Nanobody variants against a Bacillales PIN domain-containing protein

The target is a PIN domain-containing protein from Bacillales, or possibly one domain of it. The binding site is mostly helical, with some loop residues, and mixes acidic side chains with aromatic and aliphatic ones.

Target sequence: MYRKKGRKRLMLDSNLIKQLIKERSELHLNDPKGYDFWERLTELLSANTLETIEFFEACTEQEAYWLSEIFEDISARVNSRDFIECIKRVDRKYPELQLSKDIRVAEDFMDRT

Starting nanobody (VHH): DVQLVESGGGLVQPGGSLRLSCAASGFTSDIKIMGWFRQAPGKEREFIGAIDFIFDTTFYEVSEKGRFTISRDNSKNTLYLQMNSLRPEDTAVYYCAAKESMSPRIYFDYWGQGTLVTVSS

Backbone model:
């Protein structure tokens, strides 16, 4: 059912995203269950570009670290310069994460079709 | 670019221990993750564990619980694999690898040539 104008229709489920990131962080780097988390997180974070940007503006360092795994997947779906500028701001906020290569890959994935 | 050189392999008796080293050289400042893999004869290369240079967190494949320890030298770009209670099925070529990206589509960017470990009586 389509909801009236307001935040609920446009609202990204940030609690679910945070929980999925936490669960991903408890797996081994190469754990095959990681594919399920990457797919779920990509879908959630590609549905509305503005809400995705709001999530990244407020995310913790640990959340940014794990989400950098899917920067390119989100980029390919949203195809948005605003998203690329958002993750550059995340890199400046948390420079110890060294996100520049992940951001370049995400930029290259724009307009892949 | 980055070059990786493993050392410390050799012949060891069952129940014994070995410590493998991996020296990294070149443009190592961009490395985020270093890890160990092994490949036994006739088998696929298998992940052992890795260390994350951002948070200094180690990850291990569950099946090797407690026998293998990954560490690094804070003052050098050297990764270690301490292997204890070795068994004949641990016989393999052991590889060091390094990543500059978190992307799962980008496998480890750099690989050493490997060091042979043989566990035999």
């Amino acid at each position: 059912m389509y909801r009236k104008k307001g935040r609920k229709r446009l609202m990204l489920d940030s609690n679910l995203i945070k929980q999925l990131i936490k669960e991903r962080s408890e797996l081994h780097l190469n754990d095959p269950k990681g594919y399920d988390f990457w797919e779920r997180l990509t879908e959630l974070l590609s549905a509305n570009t503005l809400e995705t940007i709001e999530f990244f503006e407020a995310c913790t360092e640990q959340e940014a670290y794990w989400l950098s795994e899917i920067f390119e997947d989100i980029s390919a779906r949203v195809n948005s310069r605003d998203f690329i500028e958002c993750i550059k701001r995340v890199d400046r906020k948390y420079p110890e994460l060294q996100l520049s290569k992940d951001i370049r890959v995400a930029e290259d994935f724009m307009d892949r079709t | 670019d980055v070059q990786l050189v493993e050392s410390g392999g050799g012949l060891v008796q069952p129940g014994g221990s070995l410590r493998l080293s991996c020296a990294a050289s070149g443009f190592t400042s961009d490395i985020k993750i270093m890890g160990w893999f092994r490949q036994a004869p006739g088998k696929e290369r298998e992940f052992i564990g890795a260390i994350d240079f951002i948070f200094d967190t180690t990850f291990y494949e569950v099946s090797e619980k407690g026998r293998f320890t990954i560490s690094r030298d804070n003052s050098k770009n050297t990764l270690y694999l301490q292997m204890n209670s070795l068994r004949p099925e641990d016989t393999a070529v052991y590889y060091c690898a390094a990543k500059e990206s978190m992307s799962p589509r980008i496998y480890f960017d750099y690989w050493g040539q490997g060091t042979l470990v043989t566990v035999s009586s």

Numbering runs sequentially along each chain and follows no antibody scheme. The target's helices supply Tyr65, Glu69, Glu72, Leu97, Lys101 and Asp102 among others, and its loops add His28, Leu29, Asn30 and Gln98. All structures and binding outcomes here are computed, not measured. Each round mutates the parent, meaning the best design so far, and is compared with it.

Round 1. Relative to the parent, I33V makes the predicted interaction neither stronger nor weaker. Ile33 in the binder's CDR1 rests against target Leu29, and valine, one carbon smaller, does the same. Nearby, binder Ser29 loses its backbone hydrogen bond to target Gln98, while binder Asp30 comes into contact with that glutamine. Either branched hydrophobic residue seems adequate at position 33, and the parent is unchanged.

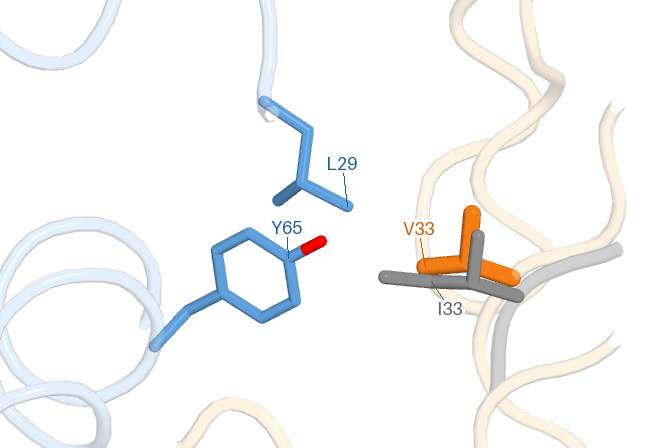
Binder mutation I33V beside target Leu29 and Tyr65, with the old side chain gray, the new one orange and target residues blue. Only one of the repeated predictions is pictured each time, with dashes for its possible hydrogen bonds; the text goes by what most predictions agree on, which may be fewer bonds.

Round 2. If M102R is tested, it should come out behind the parent. Met102 in CDR3 lies against target Tyr65, Trp66, Ser68 and Glu69. Arginine gives up Ser68 but adds hydrogen bonding to Tyr65 and a salt bridge to Glu69. Elsewhere, binder Ser29 and Lys32 lose hydrogen bonds to target Gln98 and Leu97, and binder Phe55 leaves target Glu61. Fitting in the longer, charged residue may cost more than its new bonds return. Methionine stays.

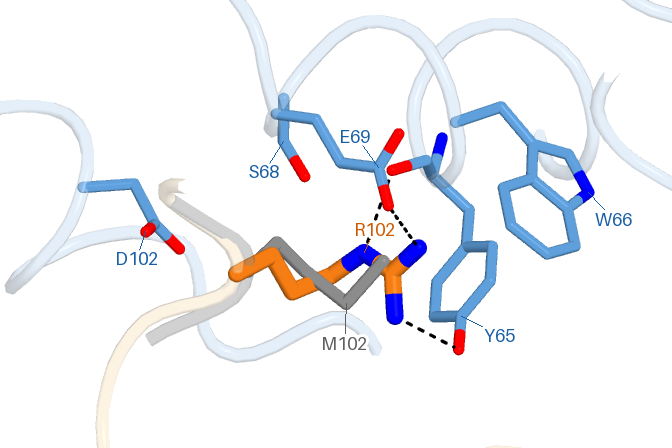
M102R with target Tyr65, Trp66, Ser68, Glu69 and Asp102.

Round 3. Predicted binding verdict for D52T: greatly worsened. Asp52 in CDR2 sits against target Tyr65 and hydrogen-bonds to it. The threonine variant cannot be placed reliably on the target, so its contacts are unknown. A carboxylate is a good acceptor for a tyrosine hydroxyl, and a neutral, branched side chain may not reproduce that arrangement. The mutation is dropped.

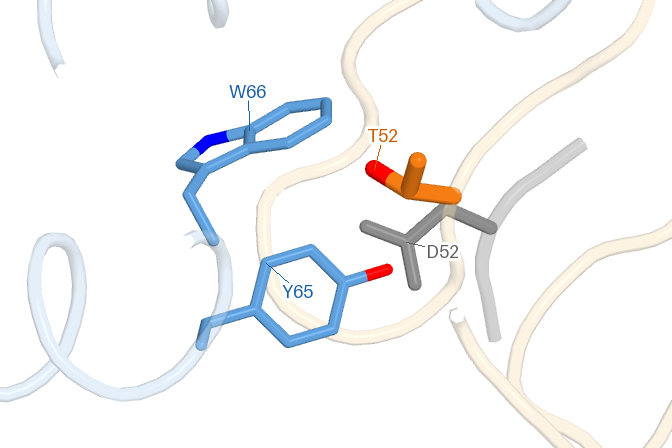
D52T near target Tyr65 and Trp66.

Round 4. What F108Y does to modelled binding is strengthen it. Phe108 in CDR3 only grazes target Leu29, whereas tyrosine makes a hydrogen bond to target Asn30. The added hydroxyl appears to give an underused ring a polar partner in the target's loop. Binder Met102 loses contact with target Trp66 without cancelling the gain. This variant becomes the parent.

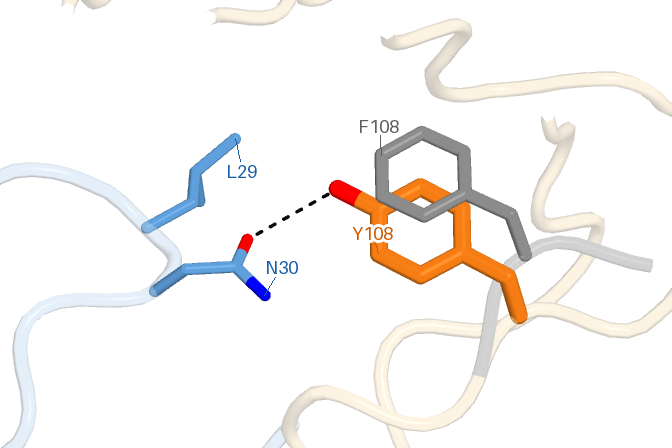
F108Y beside target Leu29 and Asn30.

Round 5. Against the new parent, S103F leaves the computed interaction about as strong as before. Ser103 in CDR3 touches target Glu69 and Glu72, hydrogen-bonds to Glu72, and bonds through its backbone to target Asp102. Phenylalanine loses those hydrogen bonds and lies against target Glu72, Val105 and Phe109. Hydrophobic contact seems to replace polar contact at roughly equal value. Serine is kept.

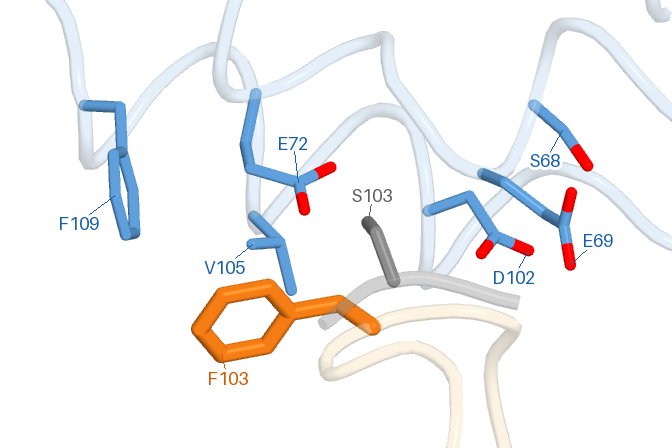
S103F among target Glu69, Glu72, Asp102, Val105 and Phe109.

Round 6. In a test, I54A should fall far behind the parent. Ile54 in CDR2 nestles against target Tyr65 and Leu97, and with alanine there is no dependable model of the complex. A lone methyl group probably cannot cover the nonpolar surface that those residues present. Isoleucine remains.

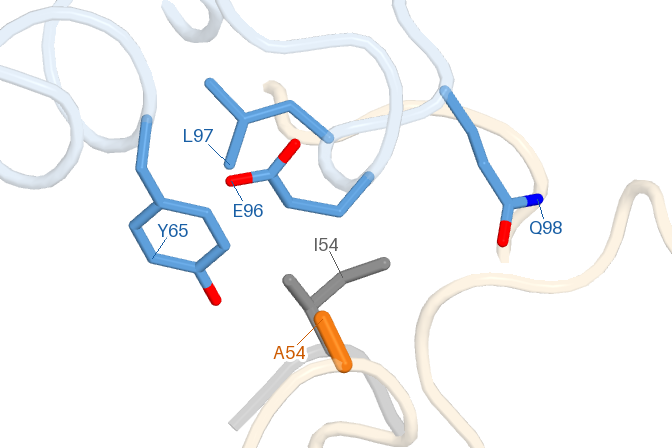
I54A laid onto the earlier design's pose, with target Tyr65, Glu96, Leu97 and Gln98.

Round 7. The computed verdict on I106H is that binding worsens. Ile106 in CDR3 contacts target Asn30, while histidine contacts target Val105 instead. Binder Asp52 also loses its hydrogen bond to target Tyr65, and binder Ser101 no longer rests on target Lys101. The more polar ring may shift the loop enough to disturb contacts beyond its own. The mutation is not carried forward.

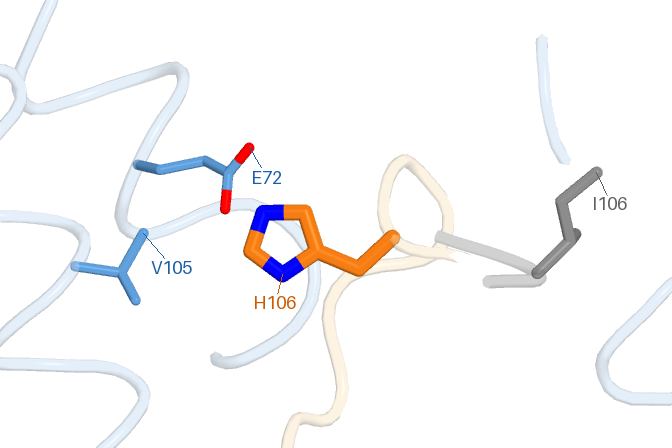
I106H with target Glu72 and Val105, the old binder laid onto the new pose.

Round 8. The expected effect of E100R on binding is to weaken it sharply. Glu100 in CDR3 makes only marginal contact with target Lys101 in this parent, but their charges are complementary. Arginine puts a positive charge close to that lysine. Repulsion is the likely cause, which suggests that charge can matter even where direct contact is slight. Glutamate stays.

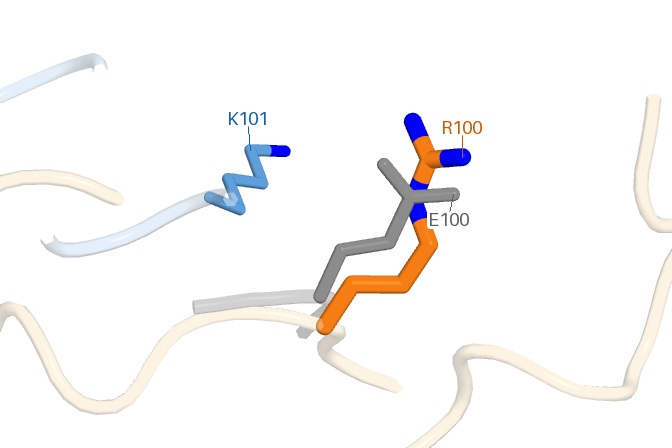
E100R beside target Lys101.

Round 9. Relative to the parent, I54L makes the predicted interaction much weaker. Leucine still touches target Tyr65 and Leu97, as isoleucine does. However, its CDR2 neighbor Phe55 loses contact with target Glu61 and Leu97, and binder Ser101 comes away from target Lys101. The two side chains have the same size and differ in where they branch, so shape seems to matter here as well as hydrophobicity. The parent stands.

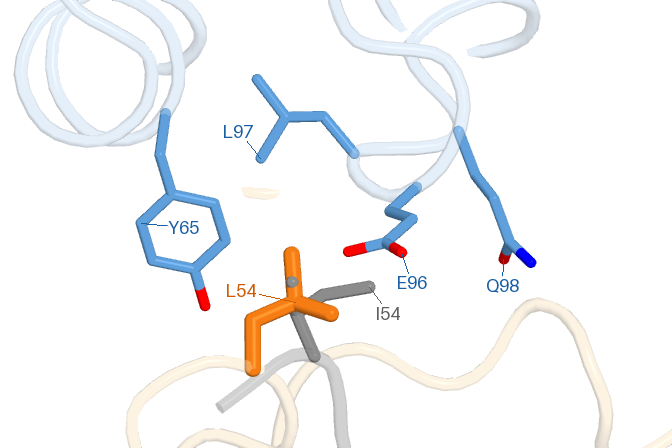
I54L with target Tyr65, Glu96, Leu97 and Gln98.

Round 10. If S101E is tested, it should trail the parent by a wide margin. Ser101 in CDR3 sits against target Lys101, and the glutamate variant yields no trustworthy bound arrangement. An acid might seem a good match for the lysine, but target Asp102 is also close. Crowding or repulsion from that aspartate could be responsible, though neither can be confirmed. Serine is retained.

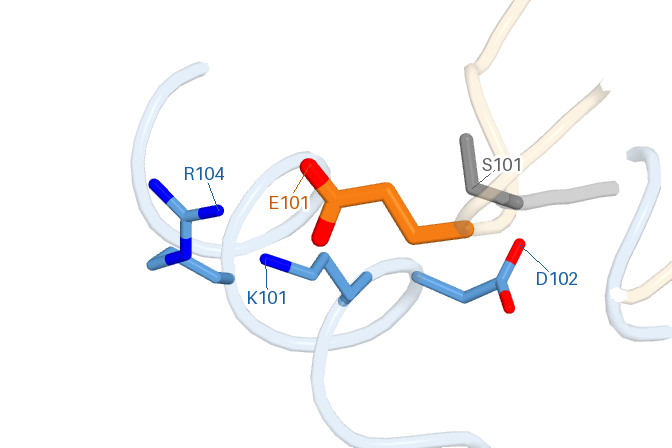
S101E laid onto the earlier design's pose, with target Lys101, Asp102 and Arg104.

Round 11. Predicted binding verdict for M102R, now on the parent carrying Tyr108: greatly worsened. Arginine again replaces methionine's nonpolar side chain and bonds to target Tyr65 and Glu69, but this time its charge also lies near target Arg24. Binder Lys32 loses its hydrogen bond to the backbone of target Leu97, and binder Phe55 leaves target Glu61 and Leu97. Repulsion may add to the kind of disturbance seen in round 2. Methionine stays.

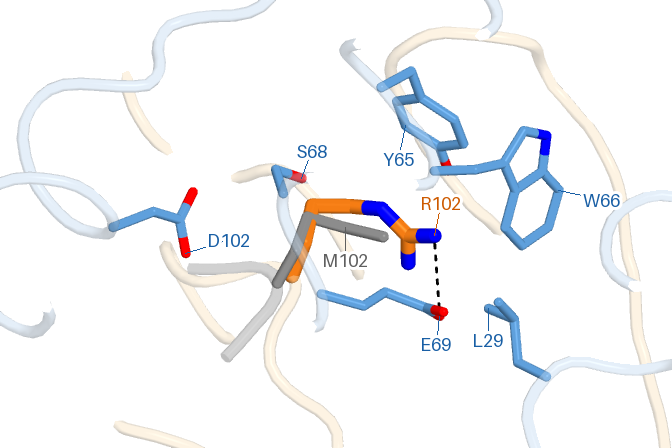
M102R with target Leu29, Tyr65, Trp66, Ser68, Glu69 and Asp102.

Round 12. What D52E does to computed binding is weaken it. Glutamate keeps both the hydrogen bond and the close contact that Asp52 makes from CDR2 to target Tyr65, so the contacts do not explain the result. One possibility is that the extra methylene makes the same bond more costly to hold in place. Aspartate is kept.

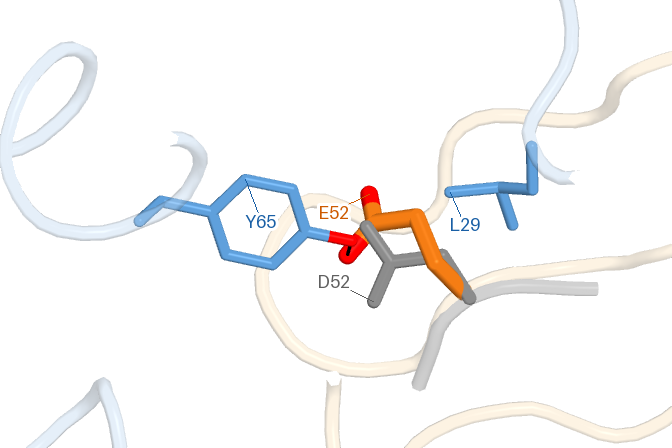
D52E near target Leu29 and Tyr65.

Round 13. Compared with the parent, Y107G makes the modelled interaction stronger. Neither tyrosine nor glycine at this CDR3 position has a persistent contact with the target, but the adjacent binder Ile106 now reaches target Val105. The benefit is probably indirect: removing a bulky ring and freeing the backbone may let the loop settle more favorably. Gly107 joins Tyr108 in the parent.

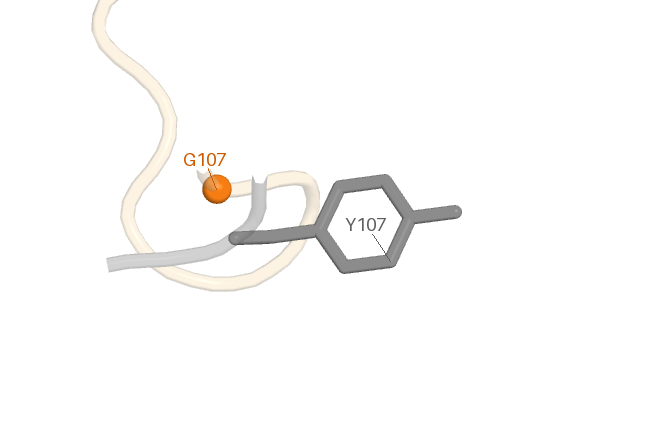
Y107G, with no target residue close enough to be drawn.

Round 14. Tested on the Gly107 parent, I54L should come out far behind. Ile54 still lies against target Tyr65 and Leu97, while the leucine variant now has no reliable placement at all. The agreement with round 9 suggests that this patch prefers isoleucine's shape whichever of the two residues occupies binder position 107. The mutation is dropped.

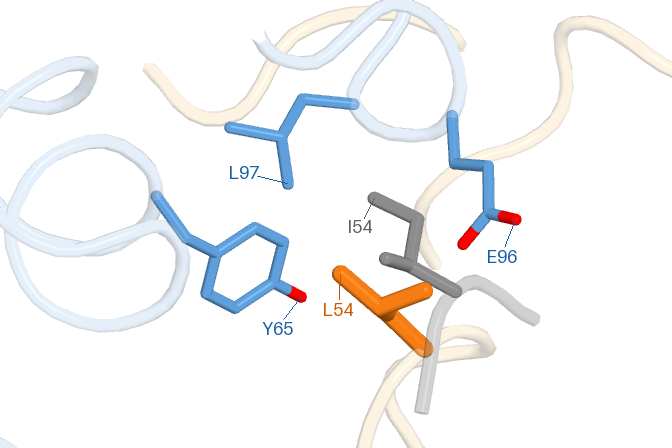
I54L beside target Tyr65, Glu96 and Leu97.

Round 15. The computed verdict on D52E in the Gly107 parent is much worse binding. Glutamate again preserves aspartate's contacts with target Tyr65. This time, binder Phe47 and the binder's own Glu61 both lose hold of target His28, and binder Phe55 separates from the target's Glu61. The longer side chain may keep its local bond by displacing other parts of the nanobody. Aspartate remains.

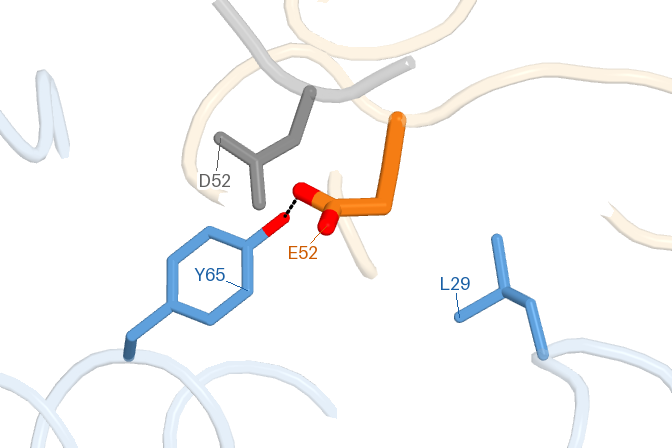
D52E with target Leu29 and Tyr65.

Round 16. The predicted effect of D109E on binding is to strengthen it. Both acids form a salt bridge from CDR3 to target Lys101. With glutamate, binder Tyr108 also settles against target Asn30, while binder Lys32 loses its hydrogen bond to the backbone of target Leu97. The added reach may preserve the ion pair while letting the neighboring tyrosine sit better. The mutation is carried forward.

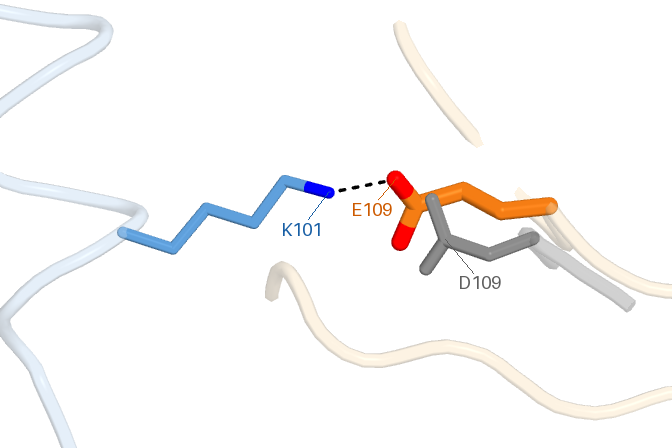
D109E beside target Lys101.

The best design of the series combines Y107G, F108Y and D109E. It is predicted to bind far better than the starting nanobody, and its interface is modelled with confidence.

Final sequence: DVQLVESGGGLVQPGGSLRLSCAASGFTSDIKIMGWFRQAPGKEREFIGAIDFIFDTTFYEVSEKGRFTISRDNSKNTLYLQMNSLRPEDTAVYYCAAKESMSPRIGYEYWGQGTLVTVSS

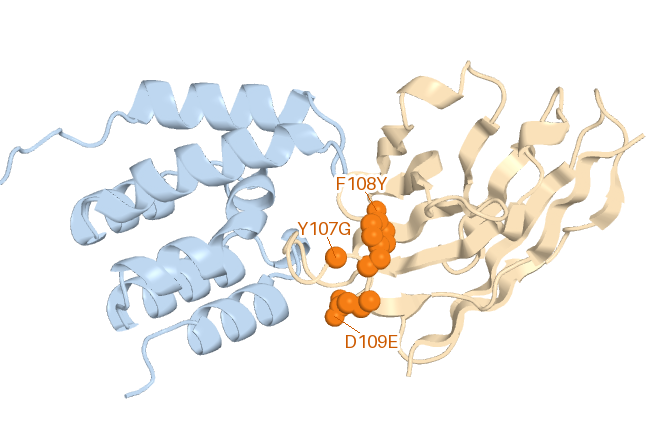
The whole final complex, with the target pale blue, the binder pale orange and side chains that differ from the start as orange spheres.

The predictions favor a closely fitted CDR2 around target Tyr65 and Leu97. On the binder, that means a short acid at 52 and isoleucine at 54, with Phe55 alongside. In CDR1, Lys32 pairs with target Asp102, and either isoleucine or valine at 33 covers target Leu29. Binder Phe47 and Phe59 meet target His28 in the final model, although neither is varied here.

In CDR3, the models favor acids at 100 and 109 facing target Lys101, with glutamate preferred at 109. They also favor the small Ser101 near target Asp102, the uncharged Met102 against target Tyr65, and Ile106 beside target Val105. Binder Pro104 lies on target Trp38 and binder Arg105 pairs with target Glu72 and Asp73, both untested by mutation. Position 103 accepts serine or phenylalanine, glycine is preferred to tyrosine at 107, and a tyrosine at 108 supplies a hydrogen bond to target Asn30.

The predictions argue against arginine at binder positions 100 and 102, glutamate at 101, histidine at 106, threonine or glutamate at 52, and alanine or leucine at 54. Even conservative mutations depend on their setting: the same added methylene improves predicted binding at 109 and weakens it at 52.